Engineer: The target is a DUF2199 domain-containing protein from Oxalobacteraceae.

Target sequence: MPELVACSVCGELHSLDEIELTFKRPDAIAALSAIDREQSCKEAEDLCAIWGEDDDSHRFFVRGVLPIKIAARSIPYNIGAWIEVSKEVFNRINELWDSDSQLHEPPFKGKLANEIPTRVGSLELKGHIQLTGPTTRPNFMSSDAESTLFADQQFGVTEHQVAEYTKSLAL

Starting minibinder: MLEAFLELDPNGVLLAVVRDRRGETVVAFTVRLPDARNVTLDEFEFDDGYLSFKLRDADGRFRYYSFELEPTRRRR

Computed backbone of the complex, before any changes:
């Protein structure tokens, strides 16, 4: 059930428990026809690959979470998105996937594999993916200091800004 | 079974309503779409707790959106 708070900027009520912007698949896979996806991709709930014509053209993706801090909350707004990683990183993440030992692993390089619609130009932004345990999805933090996504993650957003992603309606 | 209903108005506000098999609304929300002029809804899918849709903009490019009814933090 959404909790509403008054916005200090516009005076409108905003929900604290919004429906989260989340992507079922990487943009590169979503752009393919159903036939091409069946022939050229391996899709699982949290791990995906696109097969290229040779070993150097294969692409690998991991489902992540992009936490966005909110000034008045202890729990961030979490965007669900895919992170493209190297074959070596993909294999290491897959090896650790169900193991508590992943908590000791330092972050891996990756790049965002979805365009965040409120942050145009976010596709392919570089960052790092951090495993957070075998029951949760990894965190992705952008490292591109000139991007608005980096600014949102580093400095947080207001209640008004997060409601522009979604605004829950009272039932 | 859950059913999703989507409506995009001319001002670029997408309304989403999800109902159970009795017709009771279980969640409703809006999304303000950036650059929504001449944007049309090409297709949508409600599957496995995701509301996914594909928008076509004025120059024929596609934008892909998806929303999760369950928190994204936890693995399924």
């Amino acid at each position: 059930m959404p909790e509403l708070v008054a916005c200090s900027v516009c005076g409108e009520l905003h929900s604290l428990d919004e429906i989260e912007l989340t992507f079922k698949r990487p943009d590169a896979i979503a752009a393919l026809s159903a036939i091409d996806r069946e022939q050229s991709c391996k899709e699982a709930e949290d791990l995906c690959a696109i097969w290229g014509e040779d070993d150097d053209s294969h692409r690998f993706f991991v489902r992540g979470v992009l936490p966005i801090k909110i000034a008045a909350r202890s729990i961030p707004y979490n965007i669900g998105a895919w992170i493209e990683v190297s074959k070596e990183v993909f294999n290491r993440i897959n090896e650790l996937w169900d193991s508590d030992s992943q908590l000791h692993e330092p972050p891996f390089k990756g790049k965002l594999a979805n365009e965040i619609p409120t942050r145009v130009g976010s596709l392919e932004l570089k960052g790092h993916i951090q495993l957070t345990g075998p029951t949760t999805r990894p965190n992705f933090m952008s490292s591109d200091a000139e991007s608005t996504l980096f600014a949102d993650q580093q400095f947080g957003v207001t209640e008004h800004q997060v409601a522009e992603y979604t605004k829950s309606l009272a039932l | 079974m859950l059913e999703a209903f989507l409506e995009l108005d001319p001002n670029g506000v997408l309304l989403a309503v999800v109902r159970d098999r009795r017709g009771e609304t279980v969640v409703a929300f809006t999304v303000r779409l950036p650059d929504a002029r001449n944007v049309t809804l090409d297709e949508f899918e409600f599957d496995d707790g995701y509301l996914s849709f594909k928008l076509r903009d004025a120059d024929g490019r596609f934008r892909y959106y998806s929303f999760e009814l369950e928190p994204t933090r936890r693995r399924r």

Analyst: Every structure and outcome here is a computed prediction, with no assay behind it.

Engineer: What does T to V at position 72, in a binder loop, do?

Analyst: It comes out far behind in the prediction. T72 lies against target G80, its backbone hydrogen-bonding to E20 and R137. With valine, no reliable placement emerges. Valine keeps the backbone, so those bonds don't explain the drop.

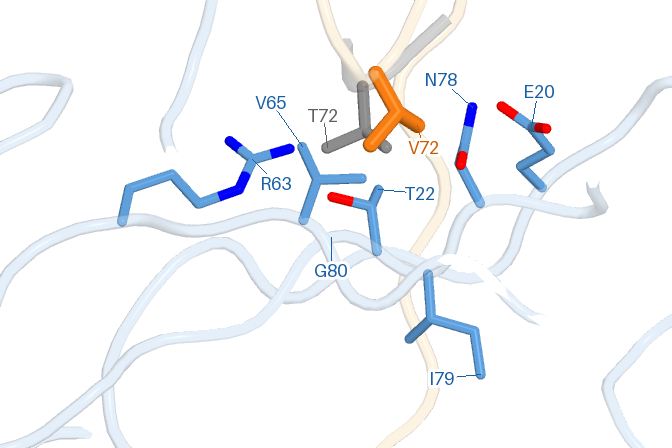
T to V at position 72 near target E20 and G80, with the old side chain gray, the new orange and target residues blue. Dashes in these pictures mark polar contacts in a single prediction; the discussion ignores those that don't recur across predictions.

Engineer: What about D to W at position 47, E to Y at 68 and R to W at 73?

Analyst: The predicted effect is strongly negative, and the docking is uncertain. In the incumbent, D47 forms a salt bridge with target K24, E68 pairs with R63 and R137, and R73 hydrogen-bonds to R137 and N139. Uncharged aromatics cannot form salt bridges, though no single replacement can be blamed.

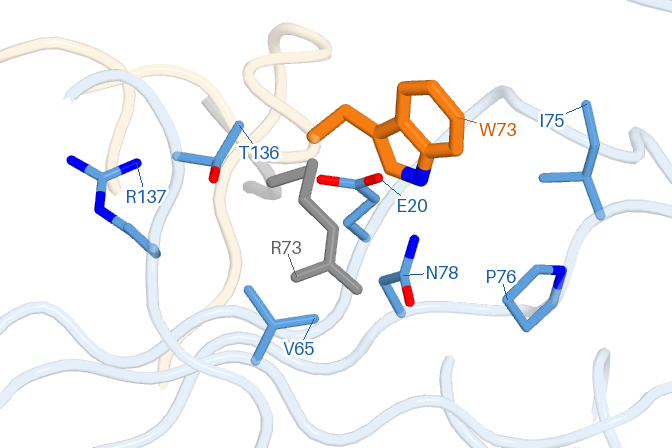
R to W at position 73, with target V65, T136 and R137.

Engineer: And R to Y at position 32, on the binder's third strand?

Analyst: That design falls behind in the prediction. Arginine only grazes target E164, whereas tyrosine rests against A163 and E164. But binder T30 loses contact with L169, and binder R75 its hydrogen bond to Q102. Those losses may outweigh the local gain.

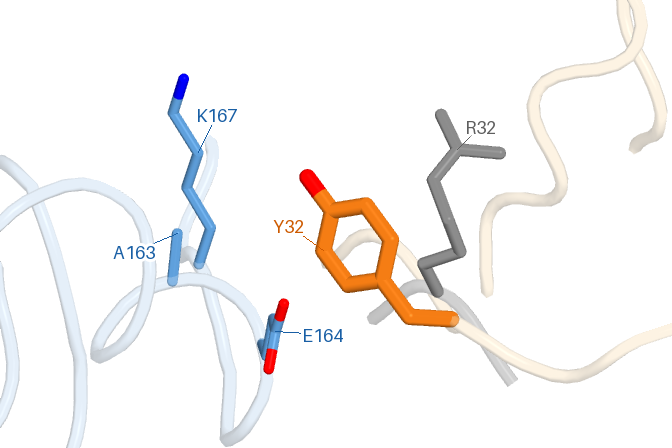
R to Y at position 32, beside target A163, E164 and K167.

Engineer: Suppose we combine E to L at position 45, S to V at 52 and F to L at 67, all on strands.

Analyst: The prediction puts it far behind, without a dependable pose. Binder E45 and S52 have no lasting target contacts, while F67 nestles against target I19, E20, L21 and T166. Leucine may underfill that site, but the replacement isn't isolated.

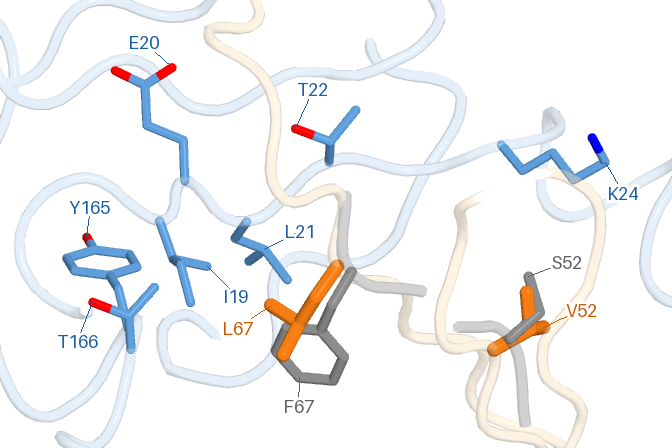
F to L at position 67 and S to V at 52, with target I19, L21, K24 and T166.

Engineer: How does S to L at position 66, on the sixth strand, fare?

Analyst: Its predicted effect is sharply negative. Binder S66 pairs backbone to backbone with target T22, makes a further hydrogen bond to that backbone and touches F23. The leucine design finds no credible placement, perhaps because bulk crowds the paired strands.

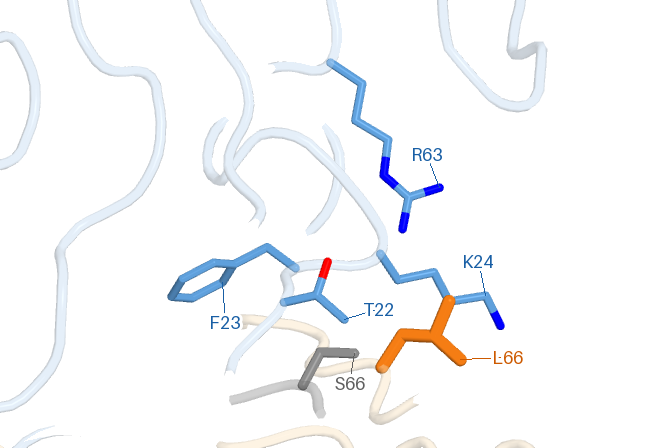
S to L at position 66, facing target T22, F23 and K24.

Engineer: And S to A at position 66?

Analyst: It comes out about level in the prediction, so the incumbent stays. Alanine keeps the backbone pairing with target T22 and touches T22 and K24, although binder D47 loses its salt bridge to K24. Small size seems to matter more here than the hydroxyl.

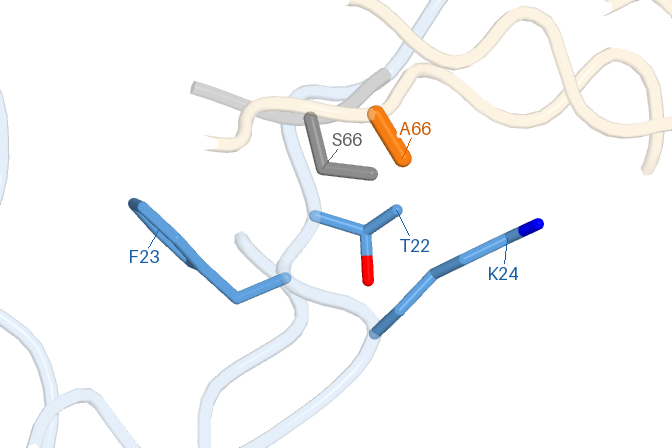
S to A at position 66, alongside target T22, F23 and K24.

Engineer: What happens with V to F at position 27 and T to R at 30, on the third strand, plus T to V at 72?

Analyst: The predicted effect is negative. Where V27 sits against target I19, phenylalanine only brushes it. R30 loses threonine's backbone bond to K167 and contact with L169, and the binder shifts. V72 touches target E20 and keeps a backbone bond to R137, so valine there doesn't always prevent docking.

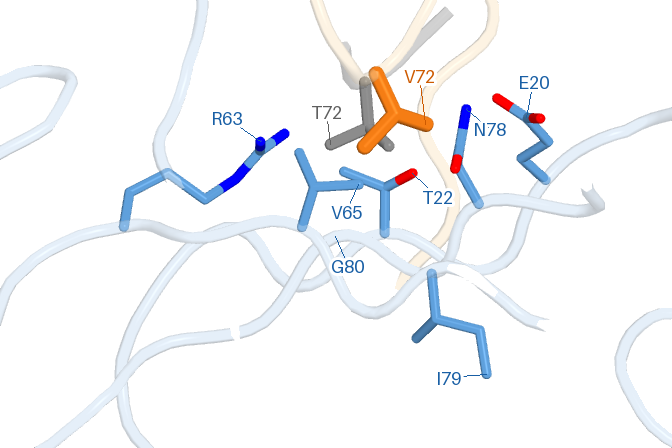
T to V at position 72, with target E20, R63 and G80.

Engineer: What of A to V at position 28, on that same strand?

Analyst: It ends up behind in the prediction. Binder A28 pairs with the backbone of target L169, but valine merely skims S168, L169 and A170. The pose moves, and binder T25 and T30 lose their contacts too. A branched side chain probably hinders this close backbone approach.

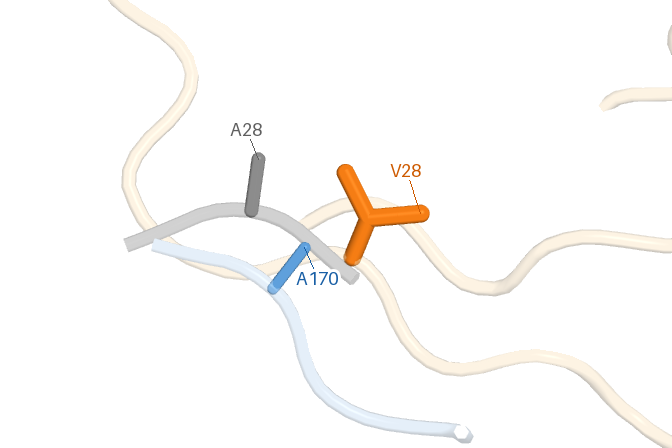
A to V at position 28 near target A170, with the old binder overlaid on the new pose.

Engineer: Take V to I at position 26, F to L at 29 and R to G at 32.

Analyst: Together their predicted effect is negative. Binder positions 26 and 32 lose already faint contacts. F29 leans on target I19 and T166, while leucine hardly reaches T166 and K167. The binder shifts and its backbone bonds to K167 and L169 disappear, suggesting that these replacements jointly loosen the third strand.

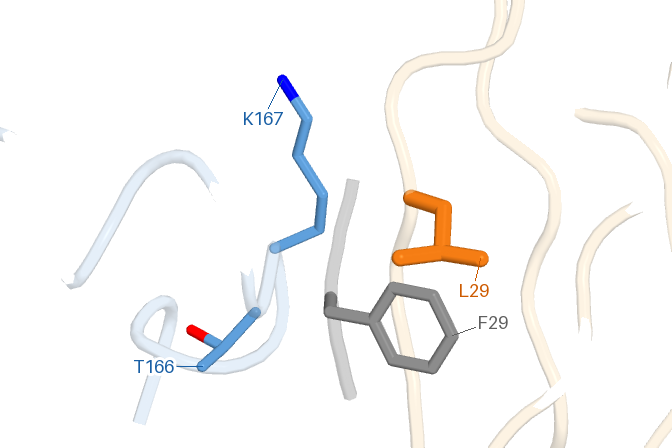
F to L at position 29 near target T166 and K167, with the old binder overlaid on the new pose.

Engineer: How about E to L at position 45, F to L at 67 and R to H at 73?

Analyst: This design lands far behind in the prediction, with no trustworthy pose. Besides giving up the ring at 67, it shortens binder R73, which lies along target V65 and T136 and bonds to R137 and N139. Either change could contribute, as could the lost charge at 45.

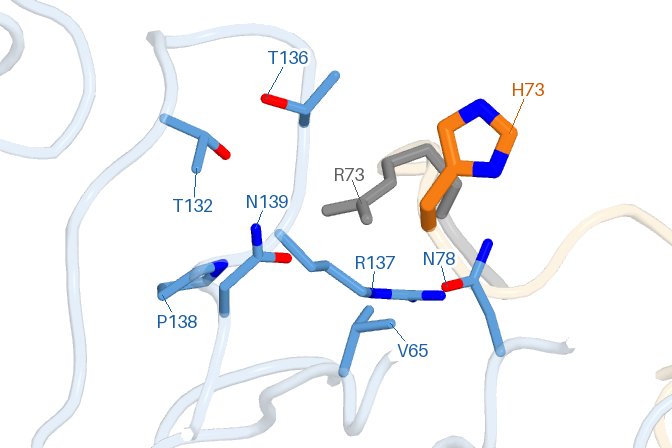
R to H at position 73, among target V65, T136, R137 and N139.

Engineer: And V to I at position 26, E to I at 45 and F to L at 67?

Analyst: The predicted effect is heavily negative, and the placement unresolved. Of the original residues, only F67 has substantial target contact. Yet every design so far with L67 also makes binder position 45 hydrophobic, so the two explanations remain entangled.

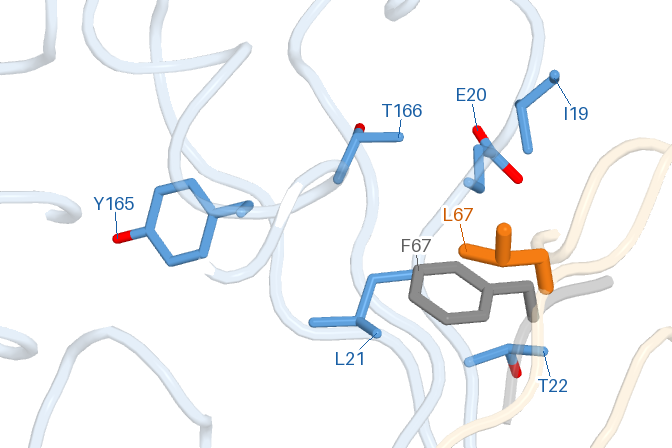
F to L at position 67, opposite target I19, L21 and T166.

Engineer: What does Y to F at position 64, on the sixth strand, do?

Analyst: It comes out ahead in the prediction and becomes the incumbent. Tyrosine has only glancing contact with target F23, whereas phenylalanine settles against D27, A30 and A31. Dropping the hydroxyl plausibly suits those nonpolar alanines. Binder E45 gains a salt bridge to R25 and binder K54 bonds to the backbone of A30 and A31, though binder T30 lets go of K167 and L169.

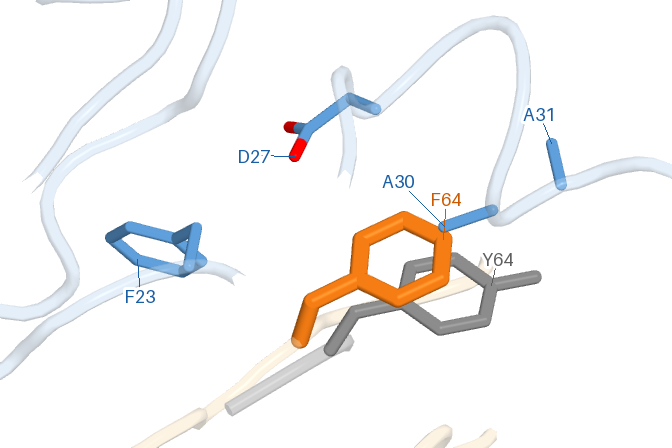
Y to F at position 64, with target F23, D27, A30 and A31.

Engineer: From there, F to W at position 64?

Analyst: Tryptophan comes out behind the incumbent in the prediction. It leaves target D27, A30 and A31 and scarcely touches F23 and P117. The third strand regains contacts, but binder E45 loses its bridge to R25. The larger ring may fit the alanine patch poorly.

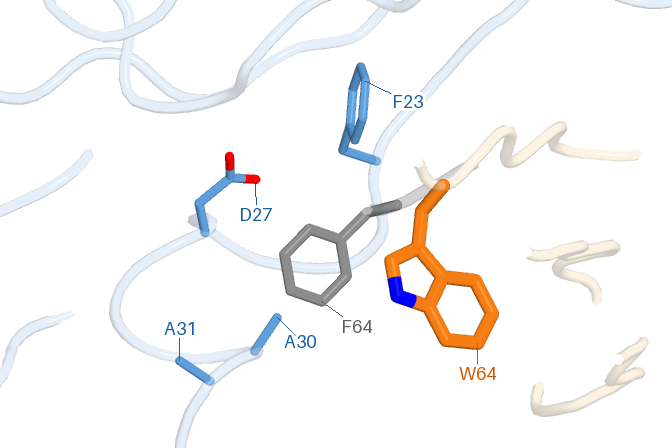
F to W at position 64, near target F23, D27, A30 and A31.

Engineer: Keeping F64, what about T to R at position 30, P to D at 34 and T to V at 72?

Analyst: The predicted effect is very negative, leaving no convincing pose. Binder T30 and P34 contribute little contact in the incumbent, while T72 hydrogen-bonds to target R63 and sits against V65, N78 and G80. Losing its hydroxyl could matter, but so could losing proline's rigidity in the loop at 34.

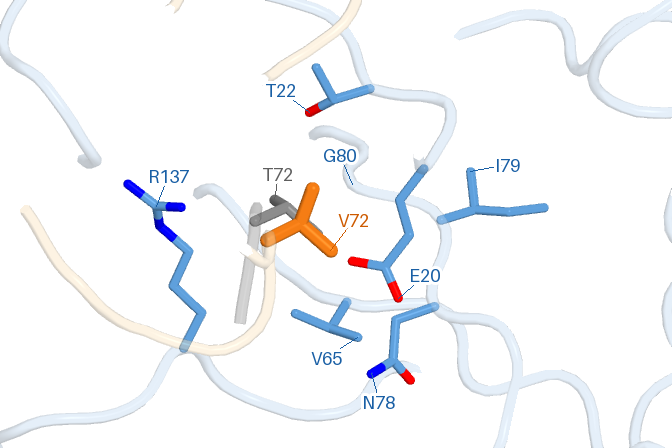
T to V at position 72, surrounded by target E20, V65, N78 and G80.

Engineer: And F to E at position 64, E to D at 68 and R to M at 75?

Analyst: That comes out ahead in the prediction and becomes the incumbent. E64 trades the alanine patch for a salt bridge with target R25. D68 gives up bridges to R63 and R137 but pairs with the backbone of E20, despite their like charges. M75 has no stable contact, abandoning arginine's hydrogen bonds to target W97 and G133 through T136. The pose shifts, restoring binder V27 and F29 against I19 and binder T30's backbone bond to K167. Better strand pairing may explain the gain, but no replacement earns credit alone.

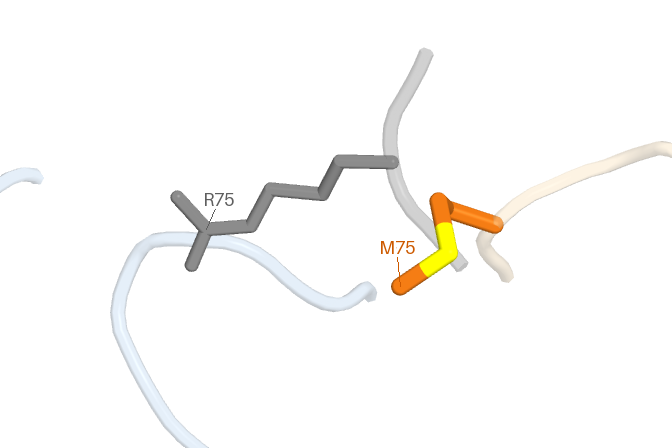
R to M at position 75, with the old binder overlaid on the new pose and no target residue close enough to draw.

Engineer: Which design is best overall?

Analyst: That last one, carrying E64, D68 and M75. It is far ahead of the start in the prediction, with a confidently modelled interface.

Final sequence: MLEAFLELDPNGVLLAVVRDRRGETVVAFTVRLPDARNVTLDEFEFDDGYLSFKLRDADGRFREYSFDLEPTRRMR

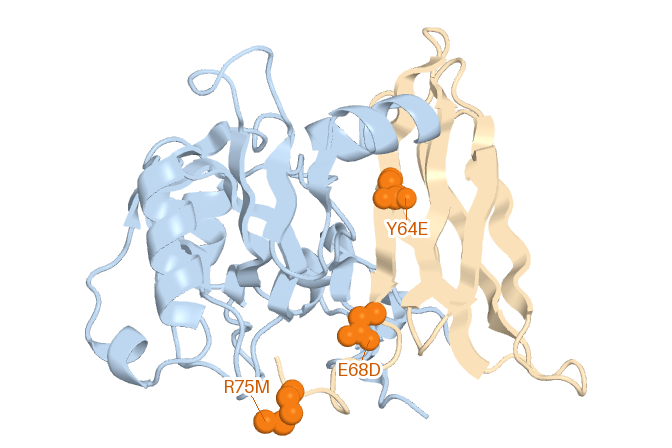
The whole final complex, with the target pale blue, the binder pale orange and side chains that differ from the start as orange spheres.

Engineer: So what does this target want from a binder?

Analyst: The predictions favor backbone pairing along two stretches: binder 66 and 68 with target T22 and E20, and binder 28 and 30 with L169 and K167. Keep those strands close with small residues, alanine at 28 and serine or alanine at 66, avoiding valine and leucine respectively.

They also favor hydrophobic cover for target I19 and L21, supplied by binder V27, F29 and F67, though replacements there appear only in combinations. At binder 64, phenylalanine suits target A30 and A31 better than tyrosine or tryptophan, while the best design uses glutamate against R25. Keep binder E45, which ends up paired with K24, and avoid valine at 72. Abundant contact alone is a poor guide, since the best design does without the whole network of binder R75.